Review of a minibinder against a DUF2190 family protein

The target was a DUF2190 family protein from an unclassified member of the Caudoviricetes, the tailed phages. Its binding site spanned strands and loops, where aspartates lay among hydrophobic side chains.

Target sequence: MARVKVSDGKSVKVIADKDYMDGDFAFVSGFHGFVIGDTPSGDPLVINIEQSEFEFKLADVVTGDVIYFADGALTKDSDAEGAVPVLRASTDSDADDIAWGILLPQSV

Starting binder, a helical design of 86 residues: SIYELLKHNTVEELIDQMIRFVNRVLEVYDVSEEDRARLYSILERLEYLKANPSPSSERELISIYYELRNLRYKVVREDRRRRKQQ

All structures and binding outcomes described here were computed, and none was measured. Each substitution was made in the binder, on the best design so far, and was carried forward only where stated.

1. V76I enlarged a helix 4 valine that rested against target Met21. Following this substitution, the complex showed greatly impaired predicted binding. The binder could no longer be placed reliably on the target, leaving no contacts to explain why so small a change cost so much.

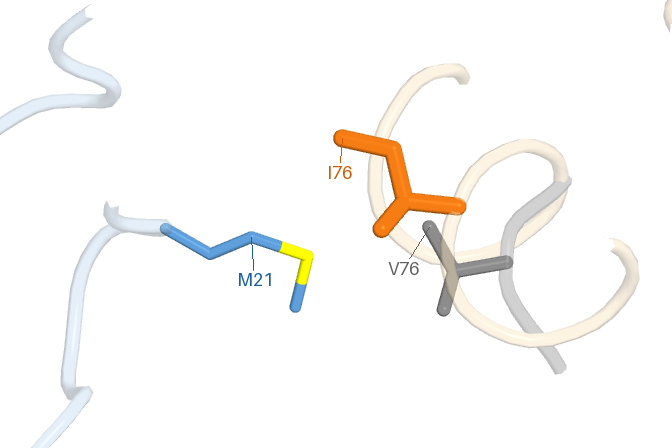
V76I beside target Met21, with the old side chain in gray, the new one in orange and the target in blue. Each close-up shows one of several predicted models, with close polar atoms joined by dashes; some don't hold up in repeat predictions, and the text doesn't count them.

2. Y65V replaced a helix 4 tyrosine that lay against target Gly37. The predicted consequence for complex formation was a large loss. No dependable binding arrangement emerged. Glycine leaves the backbone accessible to a broad ring, and valine was probably too short to cover it.

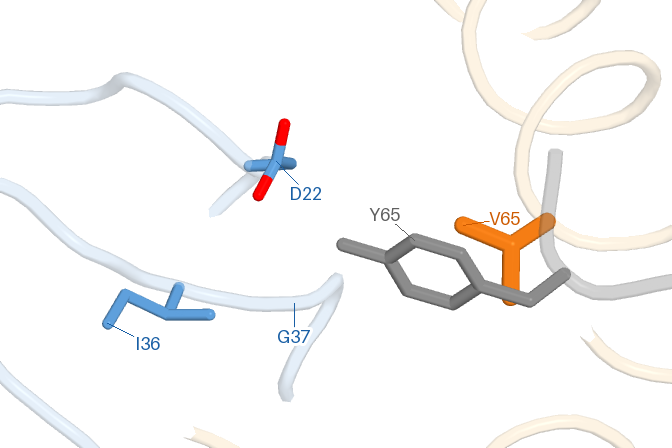
Y65V with target Asp22, Ile36 and Gly37.

3. L68K changed a helix 4 leucine that had no persistent contact with the target. Introduced into the starting design, it produced a gain in predicted binding and was carried forward. Lys68 formed a salt bridge with target Asp38, the likely source of the gain. Binder Gln17 also acquired a hydrogen bond to target Asp43, and binder Phe21 a contact with target Thr39.

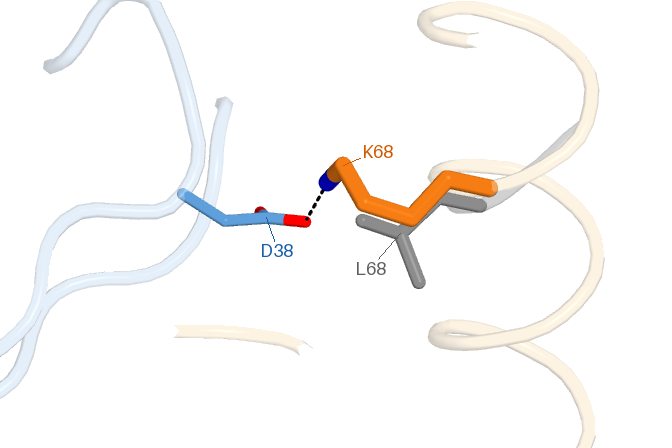
L68K with target Asp38.

4. F21E put an acid in place of the helix 2 ring that covered target Asp38, Thr39 and Pro40. Relative to the best design so far, it made a far poorer predicted binder. Its position on the target became uncertain, plausibly because a broad nonpolar surface had given way to a negative charge beside an aspartate.

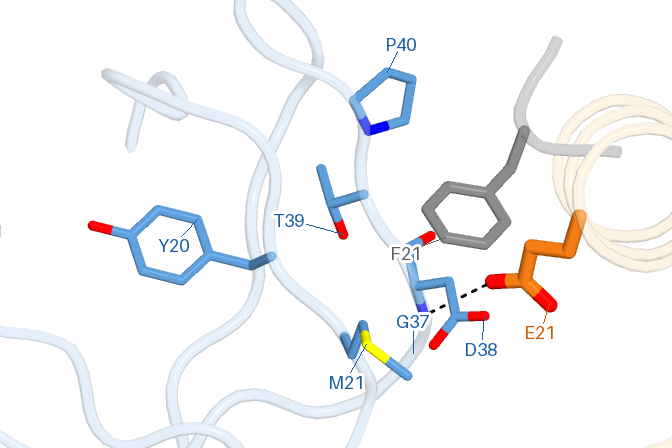
F21E with target Tyr20, Met21 and Gly37 through Pro40.

5. Q17E altered a helix 2 glutamine that hydrogen-bonded to target Asp43 and the backbone of target Pro44. It amounted to a downgrade in predicted binding. Glu17 touched target Pro40 and Asp43 without those bonds, and binder Phe21 lost contact with target Thr39. Losing the amide donor and bringing like charges together probably both hurt.

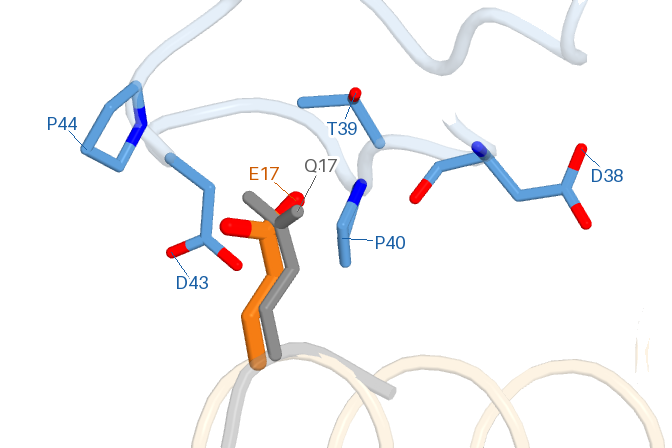
Q17E with target Pro40, Asp43, Pro44 and their neighbours.

6. R72I replaced a helix 4 arginine that leaned on target Met21 and Asp38 and formed a salt bridge with the latter. Following the substitution, the complex showed improved predicted binding, and R72I was kept alongside L68K. Ile72 only grazed those residues, while binder Leu5 and Tyr29 lost contact with target Gly37 and Met21, respectively. These contacts did not explain the gain, although binder Lys68 may have made the arginine's charge dispensable.

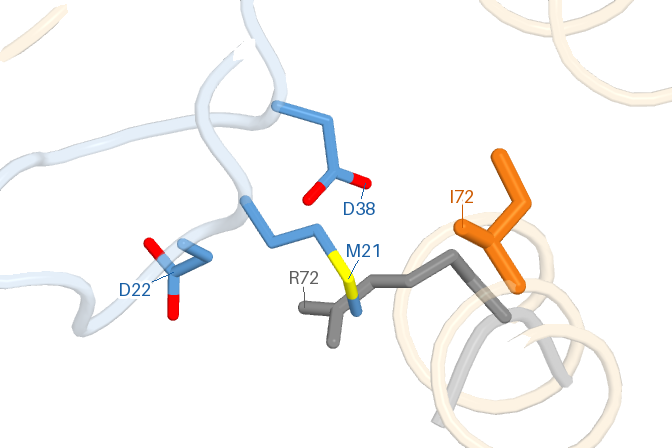
R72I with target Met21, Asp22 and Asp38.

7. I72L exchanged that isoleucine, in light contact with target Met21 and Asp38, for its isomer. The computed effect on binding was a loss. Leu72 brushed the same residues. Binder Leu5 regained target Gly37 and binder Phe21 reached target Met21, but binder Tyr65 left target Gly37. The different branching may have shifted how the helices sat.

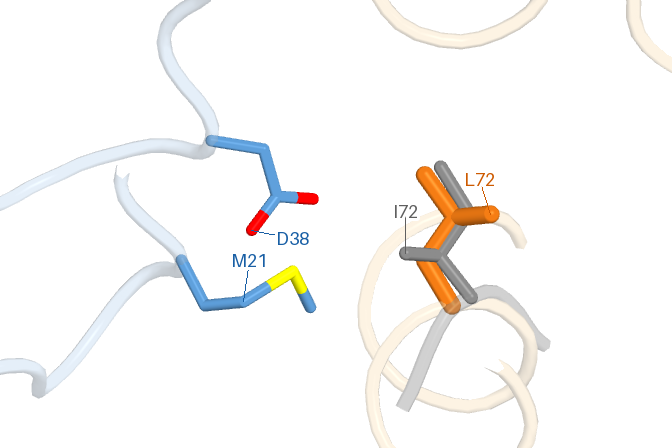
I72L with target Met21 and Asp38.

8. Y65V again removed the ring lying on target Gly37, now in the L68K+R72I background. Introduced there, it produced a loss in predicted binding. Val65 made no lasting target contact, although binder His8 and Arg24 settled against target Ser11 and Asp19, respectively. Valine's short reach again seemed the likely cause.

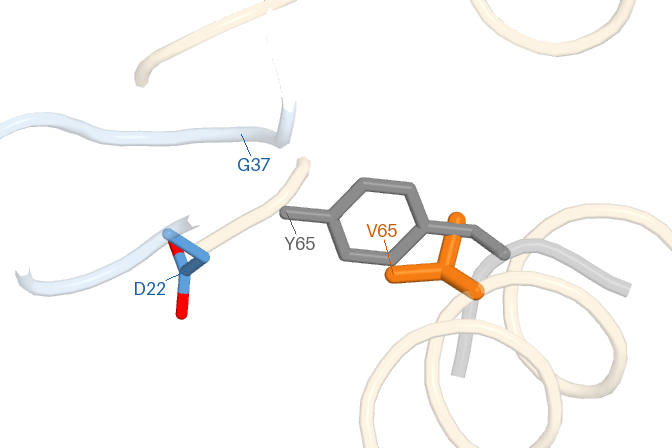
Y65V with target Asp22 and Gly37.

9. Q17I removed the amide that hydrogen-bonded to target Asp43 and the Pro44 backbone. Relative to the best design so far, it made a better predicted binder and was carried forward. Ile17 nestled against the same residues, and binder Leu5 recovered its contact with target Gly37. Together with Q17E, this suggested that nonpolar contact could more than replace the hydrogen bonds, whereas a negative charge suited the spot poorly.

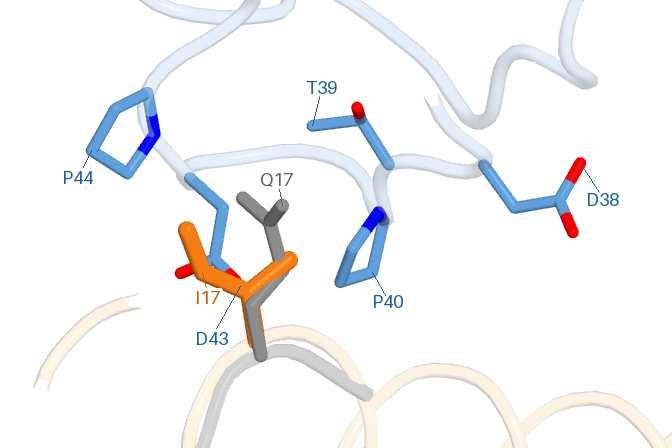
Q17I with target Pro40, Asp43, Pro44 and their neighbours.

10. R24L replaced a helix 2 arginine that formed a salt bridge with target Asp19. It proved a roughly neutral substitution for predicted binding. Leu24 still touched that aspartate, while binder Leu5 lost target Gly37. The salt bridge apparently offered little that simple packing could not.

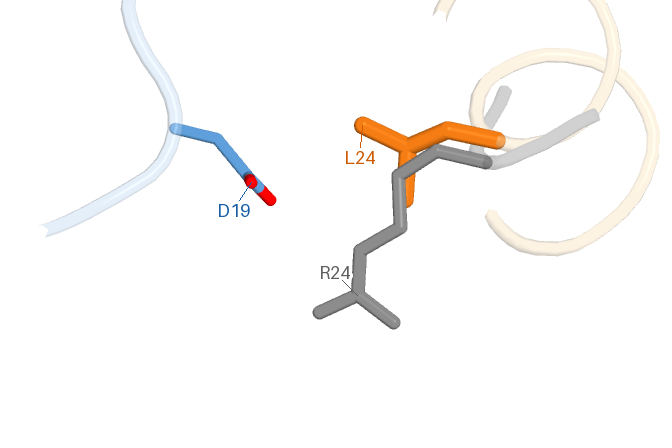
R24L with target Asp19.

11. F21Y added a hydroxyl to the ring that now lay against target Tyr20, Asp38, Thr39 and Pro40. Following it, the complex showed essentially unchanged predicted binding. Tyr21 kept those contacts and hydrogen-bonded to the backbone of target Tyr20. The ring probably did the main work, with the new bond perhaps only repaying the cost of taking the hydroxyl out of water.

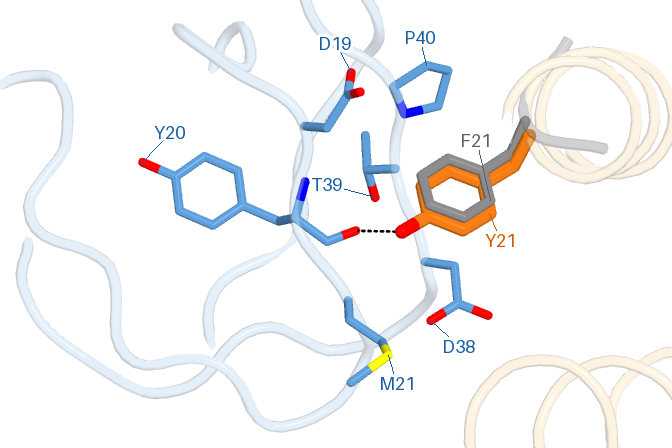
F21Y with target Asp19 through Met21 and Asp38 through Pro40.

12. K68V removed the lysine paired with target Asp38. The predicted consequence for the complex was a large loss of binding. Val68 had no stable target contact, and on helix 1, binder Glu4 and Lys7 no longer interacted with target Asp8. Since both leucine and valine fared worse than lysine, a long, positively charged side chain appeared to matter here.

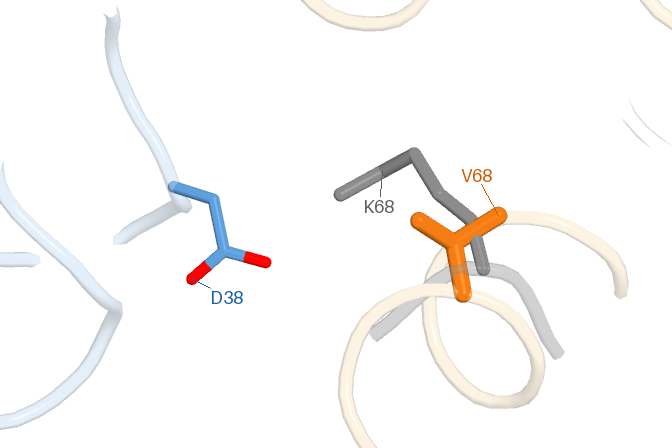
K68V with target Asp38.

13. K84A shortened a lysine near the end of helix 4 that made no sustained target contact. Introduced into the best design so far, it produced no appreciable change in predicted binding. Ala84 also stayed clear of the target, which likely explained the tolerance, although binder Leu5 lost target Gly37.

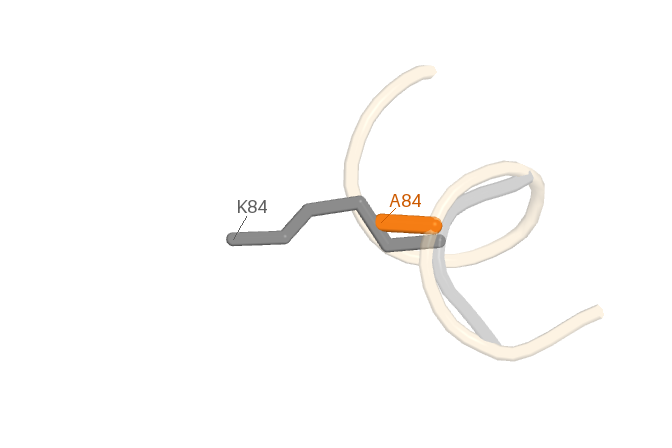
K84A, with no target residue close enough to be drawn.

14. R69L replaced a helix 4 arginine that lay against target Asp22 and formed a salt bridge with it. Relative to the best design so far, it made a roughly equivalent predicted binder. Leu69 retained the contact without the charge, and binder Leu5 lost target Gly37. As at binder position 24, the charge pairing seemed optional.

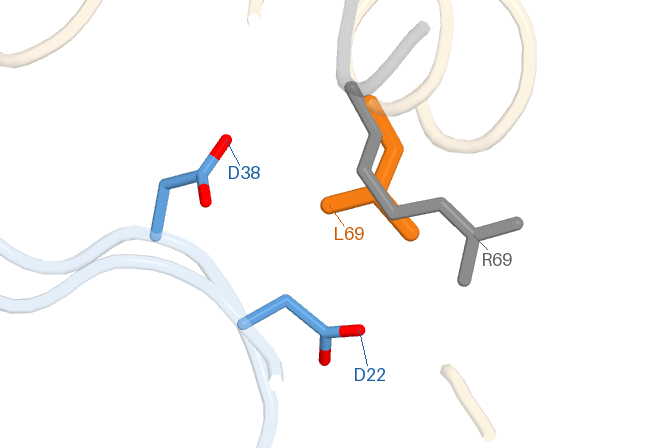
R69L with target Asp22 and Asp38.

15. L5K placed a charge where a helix 1 leucine met target Ile36, Gly37 and Val46. It was a severe downgrade to predicted binding. Lys5 kept those contacts and hydrogen-bonded to target Thr39 and the Ile36 backbone, while binder Tyr65 bonded to the backbone of target Gly37. The new bonds probably could not repay the cost of confining a charge against this hydrophobic patch.

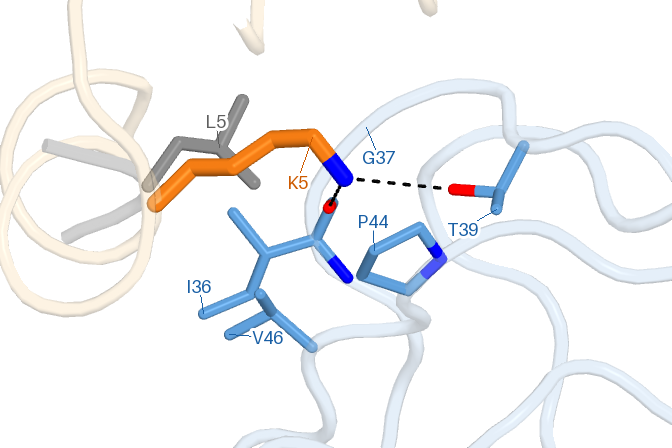
L5K with target Ile36, Gly37, Thr39, Pro44 and Val46.

16. V22I enlarged a helix 2 valine with no regular target contact. Following it, the complex showed about the same predicted binding. Ile22 did not engage the target either, so the extra carbon was presumably accommodated without disturbing the interface.

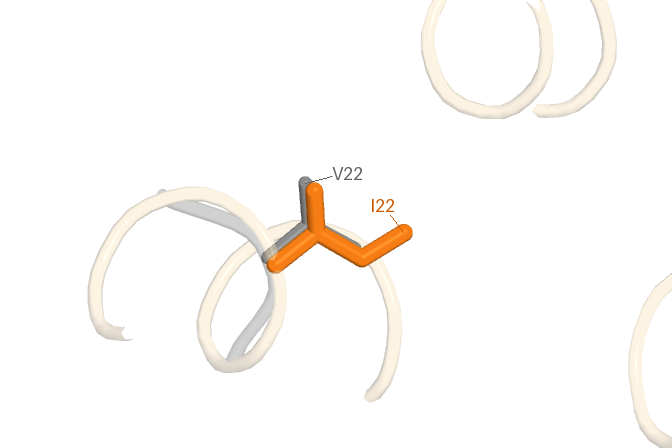
V22I, with no target residue near enough to be shown.

17. D16G removed the side chain of a helix 2 aspartate that had no consistent partner on the target. The computed effect on complex formation was negligible. Gly16 likewise found no partner. Glycine tends to destabilize helices, but no such cost was evident in this comparison.

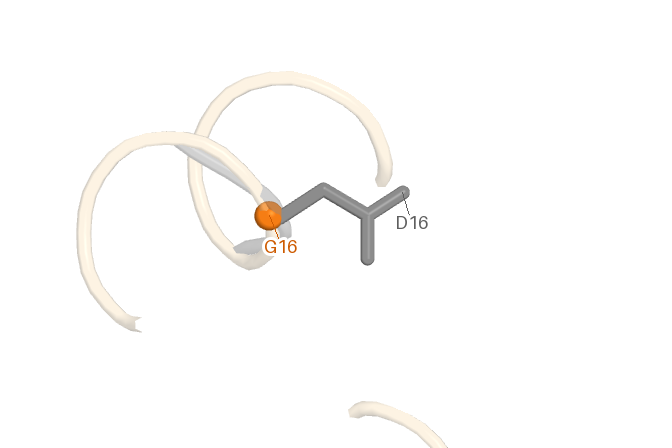
D16G, with no target residue close enough to appear.

18. V76W put a large aromatic ring in place of the valine touching target Met21. Introduced into the best design so far, it produced little net change in predicted binding. Trp76 stayed against that methionine, and binder Leu5 lost target Gly37. The contacts did not explain why tryptophan was tolerated when isoleucine had not been, but V76I was made in the starting design, which may have been more easily disrupted.

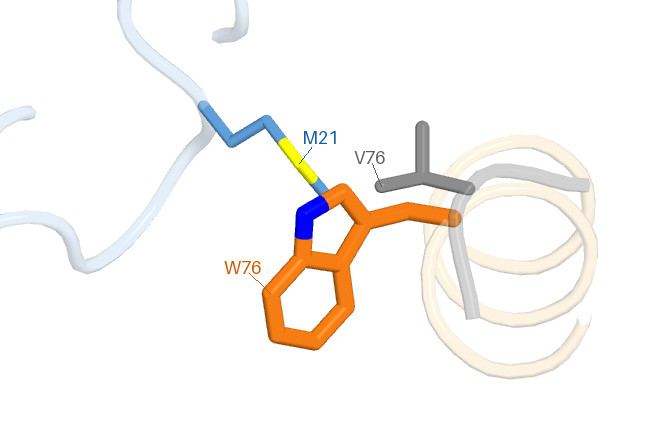
V76W with target Met21.

19. K7R exchanged the helix 1 lysine that formed a salt bridge with target Asp8. Relative to the best design so far, it made a comparable predicted binder. Arg7 instead hydrogen-bonded to the side chain and backbone of target Ser11. Binder Glu4 no longer pressed against that serine or lay near the like charge of target Asp8. These gains and losses may have cancelled.

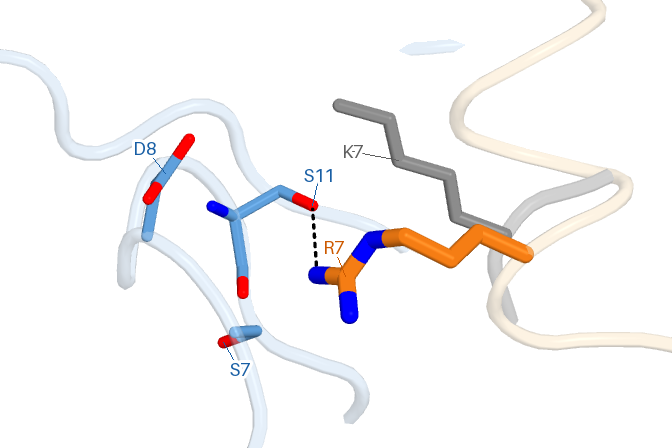
K7R with target Ser7, Asp8 and Ser11.

The best design overall was design 9, carrying Q17I+L68K+R72I. It was predicted to bind far better than the starting design, and its interface was modelled with confidence.

Final sequence: SIYELLKHNTVEELIDIMIRFVNRVLEVYDVSEEDRARLYSILERLEYLKANPSPSSERELISIYYEKRNLIYKVVREDRRRRKQQ

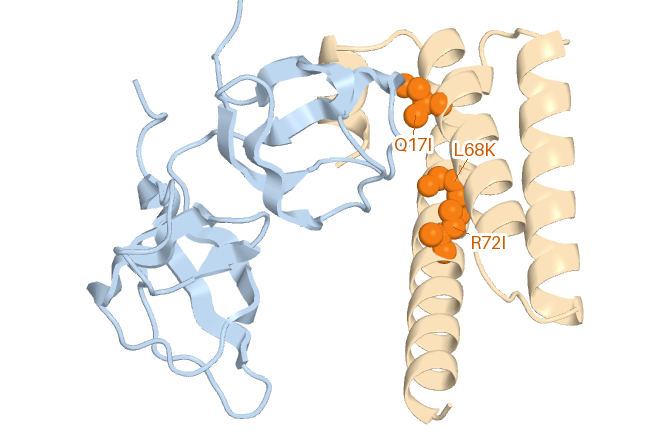
The whole final complex, with the target in pale blue, the binder in pale orange and the side chains of Q17I+L68K+R72I as orange spheres.

The predictions favored a binder that covered the target from Ile36 to Val46 with mostly nonpolar side chains and a well-placed positive charge. On the binder, that meant leucine at position 5 against target Ile36 and Val46, isoleucine at 17 against target Asp43 and Pro44, and phenylalanine or tyrosine at 21 over target Asp38 through Pro40. Along helix 4, they favored tyrosine at 65 over target Gly37 and lysine at 68 paired with target Asp38. Isoleucine at binder position 72 did better than arginine or leucine, for reasons its faint contacts left unclear.

The predictions disfavored acids at binder positions 17 and 21, lysine at 5, and valine at 65 or 68. Binder positions 7, 16, 22, 24, 69 and 84 each tolerated the single substitution tried, while position 76 gave mixed results in different backgrounds. Added hydrogen bonds were no guarantee of better predicted binding, and salt bridges differed in value: those to target Asp8, Asp19 and Asp22 could each be traded for other contacts, whereas the one from binder Lys68 to target Asp38 appeared worth preserving.